The target was a bacterial S-adenosylmethionine decarboxylase proenzyme, the precursor of an enzyme of polyamine synthesis. The site lay where a helix runs alongside a β-sheet, and the binder was a nanobody.

Target sequence: MNALGRQILVEFYHCNPRVLNDRDRIASAMGEAARLSGATVVEEVFHLFNPYGISGVVVIAESHLSIHTWPEYGYAAVDLFTCGEEILPEKAFEHLQKELGSESVSVMELKRGILEPKDKPLRHKPILPAEDTCGEAA

Starting nanobody: QVQLVESGGGLVQPGGSLRLSCAASRSNIDFHDVGWYRQAPGKERESVASHTNLGNINYADSVKGRFTISRDNAKNTVYLQMNSLKPEDTAVYYCTTFSLLRHEQSWGQGTQVTVSS

Backbone model:
């Protein structure tokens, strides 16, 4: 594994415009998507713009799930950044597709944390902290 | 993991048509690239048609203009319309998907297409 995490970008097309401008419904859908994926929700922030559109973030224990909506185009941009393999992105995005009423999607993925450590494989996080912190951190 | 079940194969005369269907379950193909492969006896499995999540469609040169891949995401189904069939199209046809979210390839069991007089 040569990257710390992945950022999955999903375009939701032909969404229900009324849903895309409903902050409470978007916040509820995003929180549930995070939970269905197996994530632990830490914090949620959602803002409704004038005259319309929503930007929001669900902060999860290892990452985030974010959304921007354009009700006037029936379009939402969603991204999930995750460093853990325990997260099930399909659960989040399938739920969002249903809640947004999206008729078509596009998916792109970016690897994040592409690092070249000299003689060690990348780790997502410490597994044996006593060994790693005692000997090597000094 | 998606499950794929093909149908619509059979025996047809040269110049005939068949429509293959591939029903997906356990996951939405909206988040998948989909395609059809075929394998004739004694030959390697070869790509016939592909339809990416982004809408790009590609065909093998041997089937261009005769075959059409499509997908109906609402029915979670992939299709292959095969027109102007030739004896060399005789093969087992396999539906395949690649999950963009899980990076997993899935295959159906295949359906036999036989083109002969």
């Amino acid at each position: 594994m040569n990257a710390l995490g992945r950022q999955i970008l999903v375009e939701f097309y032909h969404c229900n415009p009324r849903v895309l401008n409903d902050r409470d419904r978007i916040a509820s859908a995003m929180g549930e998507a995070a939970r269905l994926s197996g994530a632990t929700v830490v914090e949620e922030v959602f803002h409704l713009f004038n005259p319309y559109g929503i930007s929001g973030v669900v902060v999860i224990a290892e990452s985030h799930l974010s959304i921007h909506t354009w009700p006037e185009y029936g379009y939402a941009a969603v991204d999930l950044f995750t460093c853990g393999e325990e997260i099930l992105p399909e659960k989040a995005f399938e739920h969002l597709q249903k809640e947004l009423g999206s008729e078509s999607v596009s998916v792109m993925e970016l690897k994040r944390g592409i690092l070249e450590p000299k003689d060690k494989p990348l780790r997502h996080k410490p597994i044996l902290p006593a060994e790693d912190t005692c000997g090597e951190a000094a | 993991q998606v499950q794929l079940v093909e149908s619509g194969g059979g025996l047809v005369q040269p110049g005939g048509s068949l429509r293959l269907s591939c029903a997906a379950s356990r996951s939405n193909i909206d988040f998948h690239d989909v395609g059809w492969y075929r394998q004739a006896p004694g030959k390697e499995r070869e790509s016939v048609a592909s339809h990416t999540n982004l809408g790009n469609i590609n065909y093998a040169d041997s089937v261009k203009g005769r075959f059409t891949i499509s997908r109906d995401n609402a029915k979670n189904t992939v299709y292959l319309q095969m027109n102007s069939l030739k004896p060399e199209d005789t093969a087992v046809y396999y539906c395949t998907t690649f999950s963009l979210l899980r990076h997993e390839q899935s295959w159906g069991q295949g359906t036999q297409v036989t083109v002969s007089s």

Numbering runs sequentially along each chain, not by an antibody scheme. The structures and all effects on binding were a prediction model's estimates, presumably sensible but never measured.

The site included the target's helix residues Glu90, Phe93, Glu94 and Gln97, and a strand running from Glu103 to Glu109. Each variant was built on the running best, initially the starting nanobody, and compared with it. Substituted residues below are always the binder's, and their contact partners are the target's.

The first variant had arginine in place of Ser27, glutamate in place of Leu100 and tyrosine in place of His103, and it ranked far lower. Ser27 had hydrogen-bonded to Glu94, Leu100 had rested on Val107, and His103 had hydrogen-bonded to Glu109. The variant could not be placed reliably on the target. A charge beside nonpolar Val107 may have been costly, but no substitution was tested alone.

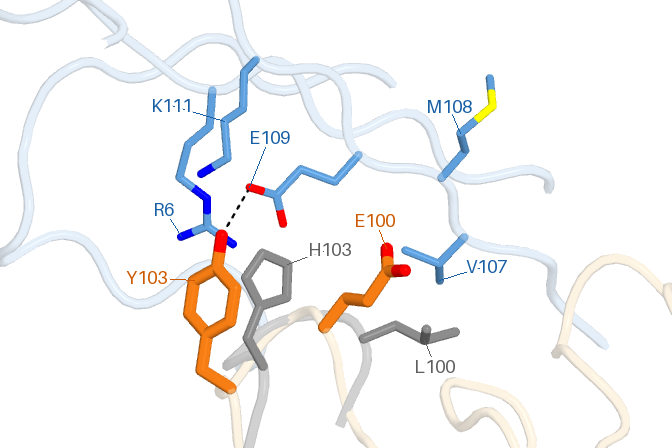
Glutamate at 100 and tyrosine at 103 near the target's Val107 and Glu109, with old side chains gray, new ones orange and target residues blue. The close-ups each come from a single predicted structure, whose polar contacts are dashed; the text counts only contacts that most of the models share.

Isoleucine in place of Leu100, with glutamate in place of Arg102, left the ranking about level. Isoleucine kept the contact with Val107. Glutamate gave up arginine's salt bridge to Glu90 and brought a like charge close to it, but hydrogen-bonded to its backbone and touched Leu88. New hydrogen bonds from the binder's His32 and Ser99 to Glu90 may have compensated. The pair was not kept.

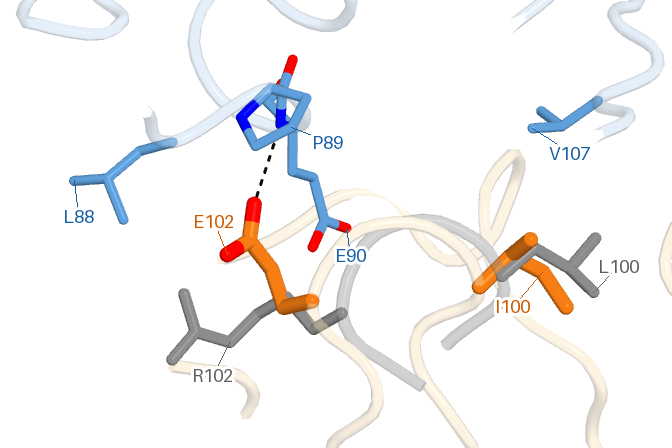
Glutamate at 102 and isoleucine at 100 with the target's Leu88, Glu90 and Val107.

A variant with phenylalanine in place of Asn28, alanine in place of Phe31 and phenylalanine in place of Leu54 underperformed badly in silico. Asn28 had contacted Glu94 and Leu54 had touched Ser106, while Phe31 had bridged helix and strand, lying against Phe93, Glu94, Gln97, Val105 and Val107. No dependable complex emerged. Removing that ring was a plausible cause, though the other substitutions could have contributed.

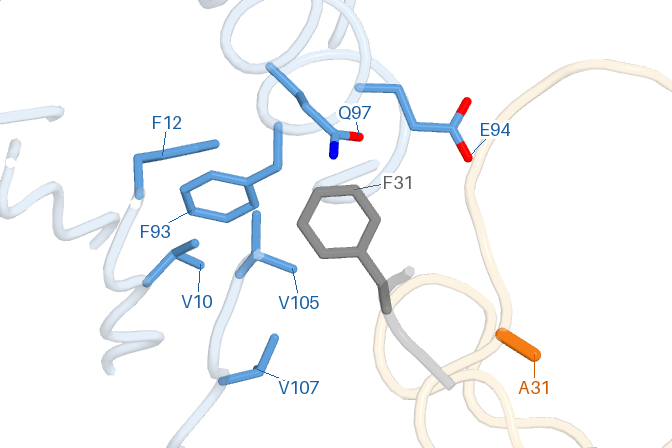
Alanine at 31, overlaid on the earlier pose, near the target's Phe93, Val105 and Val107.

Glutamine in place of Asn53 ranked about the same. The longer amide preserved the hydrogen bonds to the backbone of Val105 and Val107 and added contact with Ser106. Either amide apparently suited the strand edge, and asparagine stayed.

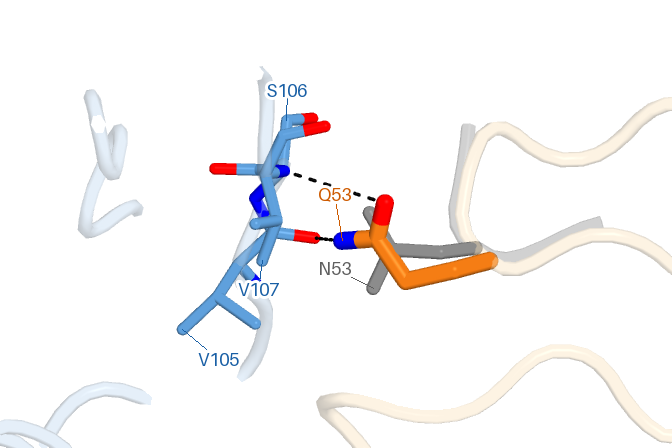
Glutamine at 53 beside the target's Val105, Ser106 and Val107.

Histidine in place of both Asn28 and Arg102 brought a large predicted loss. Asn28 had made a backbone hydrogen bond to Glu94, and Arg102 a salt bridge to Glu90. Histidine is shorter than arginine and mostly neutral, but the variant's binding mode was too uncertain to show which substitution mattered.

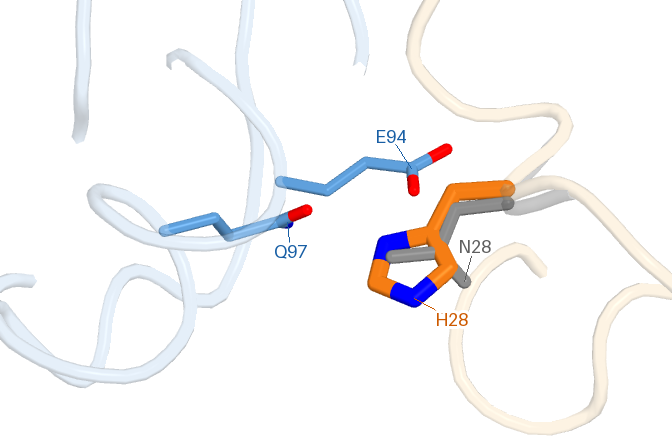
Histidine at 28 near the target's Glu94 and Gln97.

With isoleucine in place of Asp30, the design ranked higher and became the running best. Aspartate had hydrogen-bonded to Gln97; isoleucine lay against Gln97 and extended to Glu103, Ser104 and Val105. Broader packing, and removal of an acid from an acidic neighborhood, probably outweighed the lost bond. Elsewhere, the binder's Leu101 gained contact with Val107, while Phe31 lost it and Asn28 let go of Glu94.

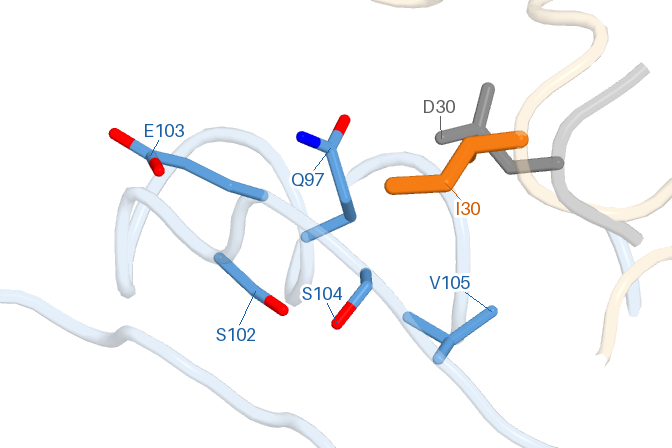
Isoleucine at 30 with the target's Gln97, Glu103, Ser104 and Val105.

Tryptophan in place of Phe31, alanine in place of Asn53 and glutamine in place of Leu54 together gave a predicted gain and were carried forward. Tryptophan kept the contacts with Phe12, Phe93, Glu94, Gln97 and Val105 and also reached Val10 and Val107. Alanine lost the hydrogen bond to the Val105 backbone and only grazed the strand, while glutamine added a hydrogen bond to Ser106. The binder's Asn28 lost one to Gln97. The larger ring may have filled the hydrophobic pocket better, but the credit belonged to the set.

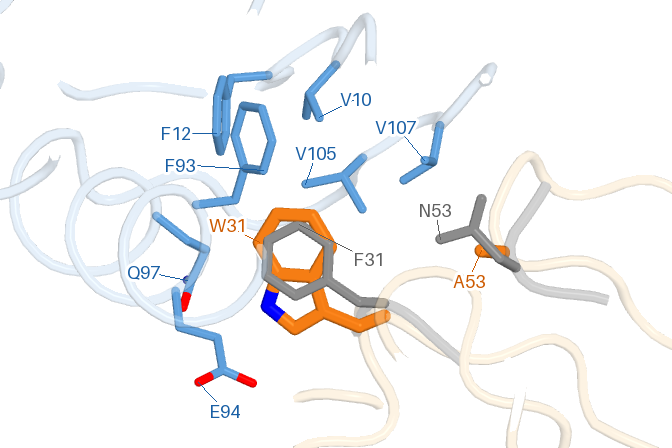
Tryptophan at 31 and alanine at 53 with the target's Val10, Phe12, Phe93, Val105 and Val107.

Arginine in place of Leu101 ranked far worse. Leucine had nestled against Glu90, Phe93 and Val107, and with arginine the model found no convincing arrangement. Despite the glutamates nearby, this spot seemed to call for a nonpolar side chain.

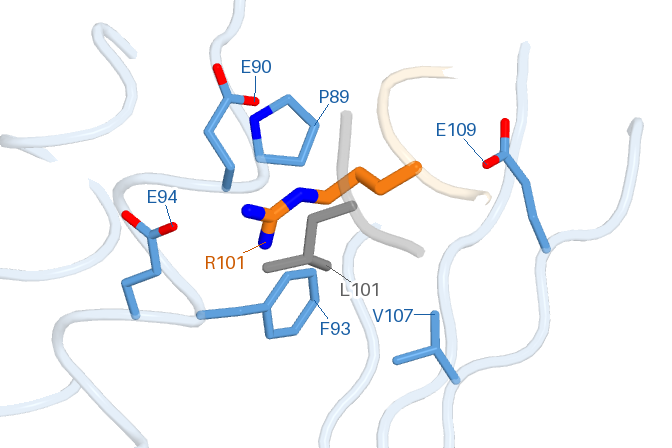
Arginine at 101, overlaid on the earlier pose, near the target's Glu90, Phe93 and Val107.

The variant with histidine in place of Ile30 and isoleucine in place of Leu101 also ranked much lower. Ile30 had covered Gln97 and the strand from Glu103 to Val105, and Leu101 had met Phe93 and Val107; the new contacts could not be trusted. Either a polar ring at 30 or branching close to the backbone at 101 could have spoiled the fit.

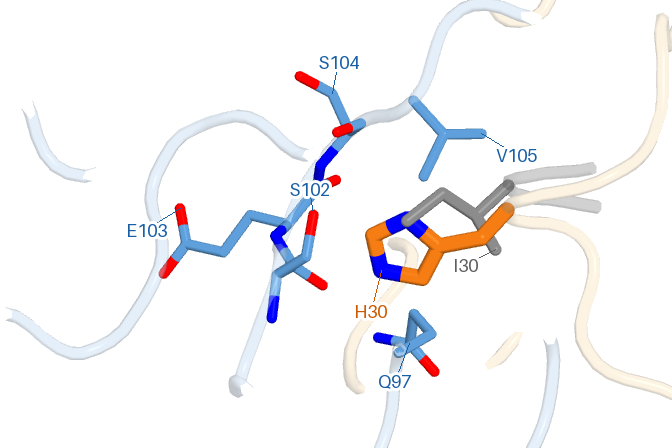
Histidine at 30 near the target's Gln97, Glu103 and Val105.

Tyrosine in place of Trp31, valine in place of Leu100 and lysine in place of Leu101 produced a steep predicted loss. The old side chains had together covered the hydrophobic patch around Phe93 and Val107, and no reliable pose remained. Lysine repeated the positive charge that had fared poorly at 101, although the smaller side chains at 31 and 100 may also have hurt.

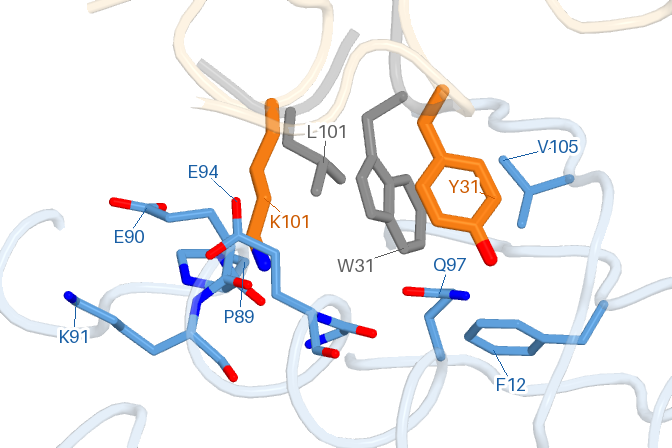
Tyrosine at 31 and lysine at 101, overlaid on the earlier pose, near the target's Phe12, Glu90 and Phe93.

With histidine in place of Trp31 and asparagine in place of Arg102, the design underperformed heavily in silico. Tryptophan had filled the pocket, and arginine by now lay against Glu90 and formed a salt bridge with Glu94, though near the like-charged Lys91. The complex was left unresolved. A smaller, more polar ring and a short neutral amide presumably could not reproduce both roles.

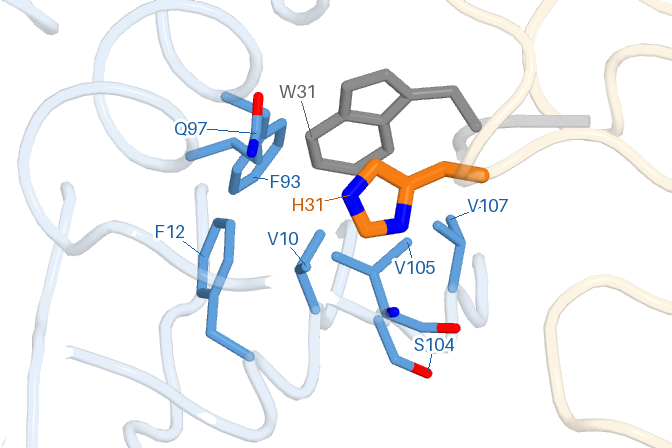
Histidine at 31, overlaid on the earlier pose, near the target's Val10, Phe12 and Phe93.

Serine in place of Gln54, with glutamate in place of the binder's Gln105, outperformed the running best in silico and replaced it. Serine gave up the hydrogen bond to Ser106 and only brushed that residue and the target's Val105. The binder's position 105 had no stable contact before or after, so the contacts did not explain the gain.

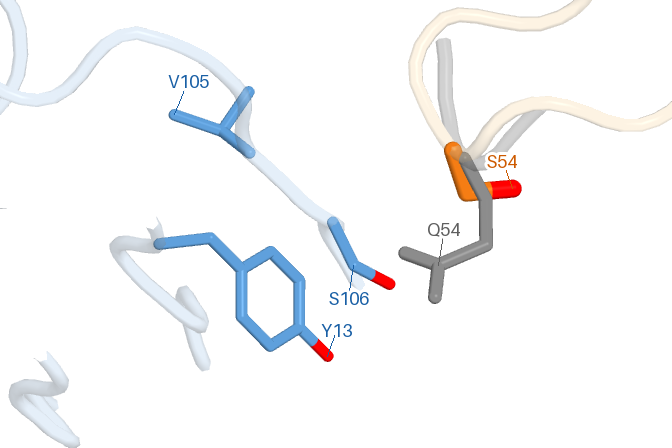
Serine at 54 near the target's Tyr13, Val105 and Ser106.

Isoleucine in place of Ala53 ranked lower. It pressed on Val105, which alanine had only skimmed, but the binder's Leu101 lost its contact with Val107. A branched side chain here may have nudged the nanobody away from more useful packing.

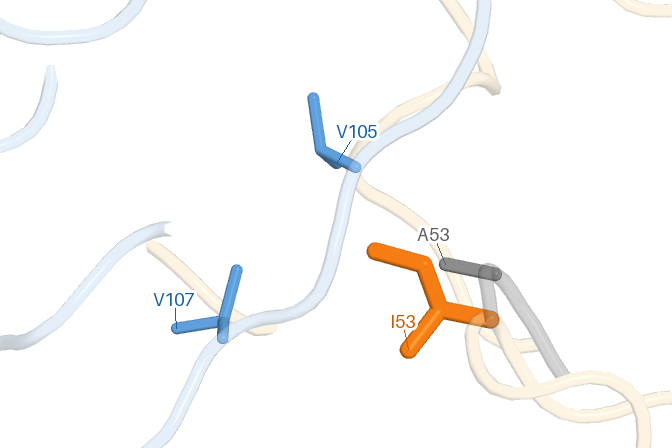
Isoleucine at 53 with the target's Val105 and Val107.

Aspartate in place of Ser99 ranked better and joined the running best. Neither side chain made lasting contact with the target, so the interface offered no direct explanation; an effect on the shape of CDR3 was possible.

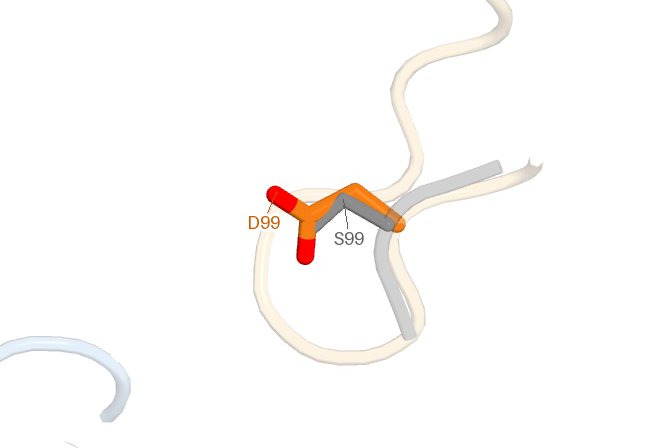
Aspartate at 99, with no target residue close enough to be drawn.

Phenylalanine in place of Ser54 and tyrosine in place of Arg102 led to a large predicted loss. Serine had rested on Ser106, and arginine had paired with Glu94. The variant had no well-defined position on the target, leaving crowding at the strand and the missing charge as possible causes.

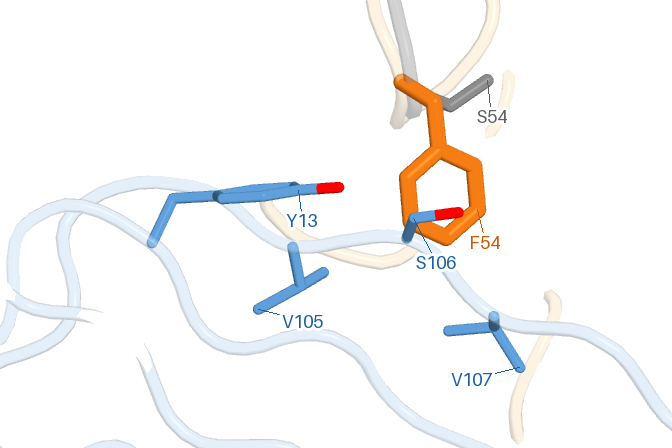
Phenylalanine at 54, overlaid on the earlier pose, near the target's Tyr13 and Ser106.

Threonine in place of Ile30, aspartate in place of Ser54 and glycine in place of Arg102 ranked far below the running best. These reduced the nonpolar surface that had faced Gln97 and Val105, put a charge where serine had met Ser106, and removed the partner of Glu94. No credible complex was predicted, and their effects could not be separated.

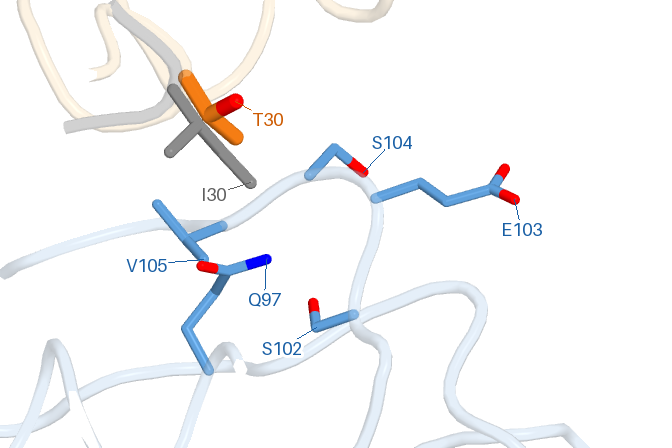
Threonine at 30, overlaid on the earlier pose, near the target's Gln97, Glu103 and Val105.

Phenylalanine in place of Ala53 ranked far worse. Alanine had made only glancing contact with Val105, and the ring left the binding mode uncertain. Since flexible glutamine had been tolerated in an earlier design, the trouble was probably rigid, nonpolar bulk against the strand.

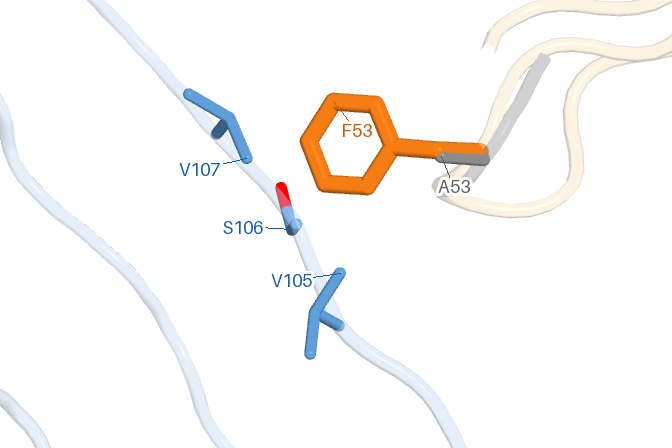
Phenylalanine at 53, overlaid on the earlier pose, near the target's Val105, Ser106 and Val107.

The best design overall carried Ile30, Trp31, Ala53, Ser54, Asp99 and Glu105. It ranked far higher than the starting nanobody, and its interface was predicted with confidence.

Final nanobody: QVQLVESGGGLVQPGGSLRLSCAASRSNIIWHDVGWYRQAPGKERESVASHTASGNINYADSVKGRFTISRDNAKNTVYLQMNSLKPEDTAVYYCTTFDLLRHEESWGQGTQVTVSS

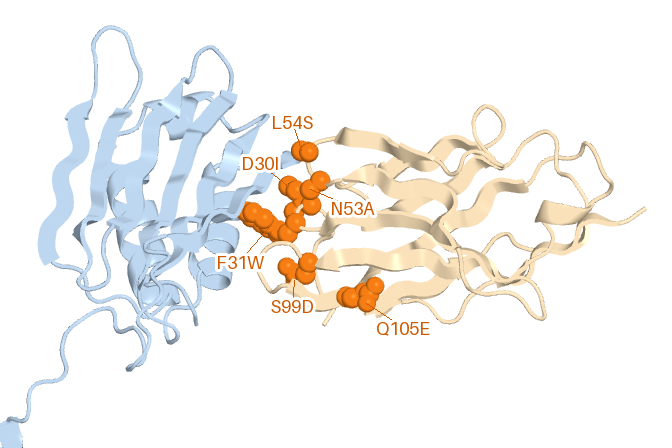
The whole final complex, with the target pale blue, the binder pale orange and side chains that differ from the start as orange spheres.

The predictions favored a hydrophobic core between the target's helix and sheet. On the binder, this meant isoleucine at 30 against Gln97 and Glu103 to Val105, a large aromatic at 31 among Val10, Phe12, Phe93, Val105 and Val107, an aliphatic residue at 100 on Val107, and leucine at 101 against Phe93 and Val107. At the rim, the binder's Arg102 paired with Glu94, His103 hydrogen-bonded to Glu109, and framework Asn73 hydrogen-bonded to the backbone of Glu103. Small residues at 53 and 54 suited the strand edge, while acids at the binder's 99 and 105 accompanied gains without steady contact.

The clearest things to avoid, by these predictions, were a positive charge at 101 and branched or aromatic bulk at 53. Shrinking the ring at 31, putting a polar residue in place of Ile30 and replacing Arg102 with a neutral residue also looked risky, though each was tried only alongside other substitutions.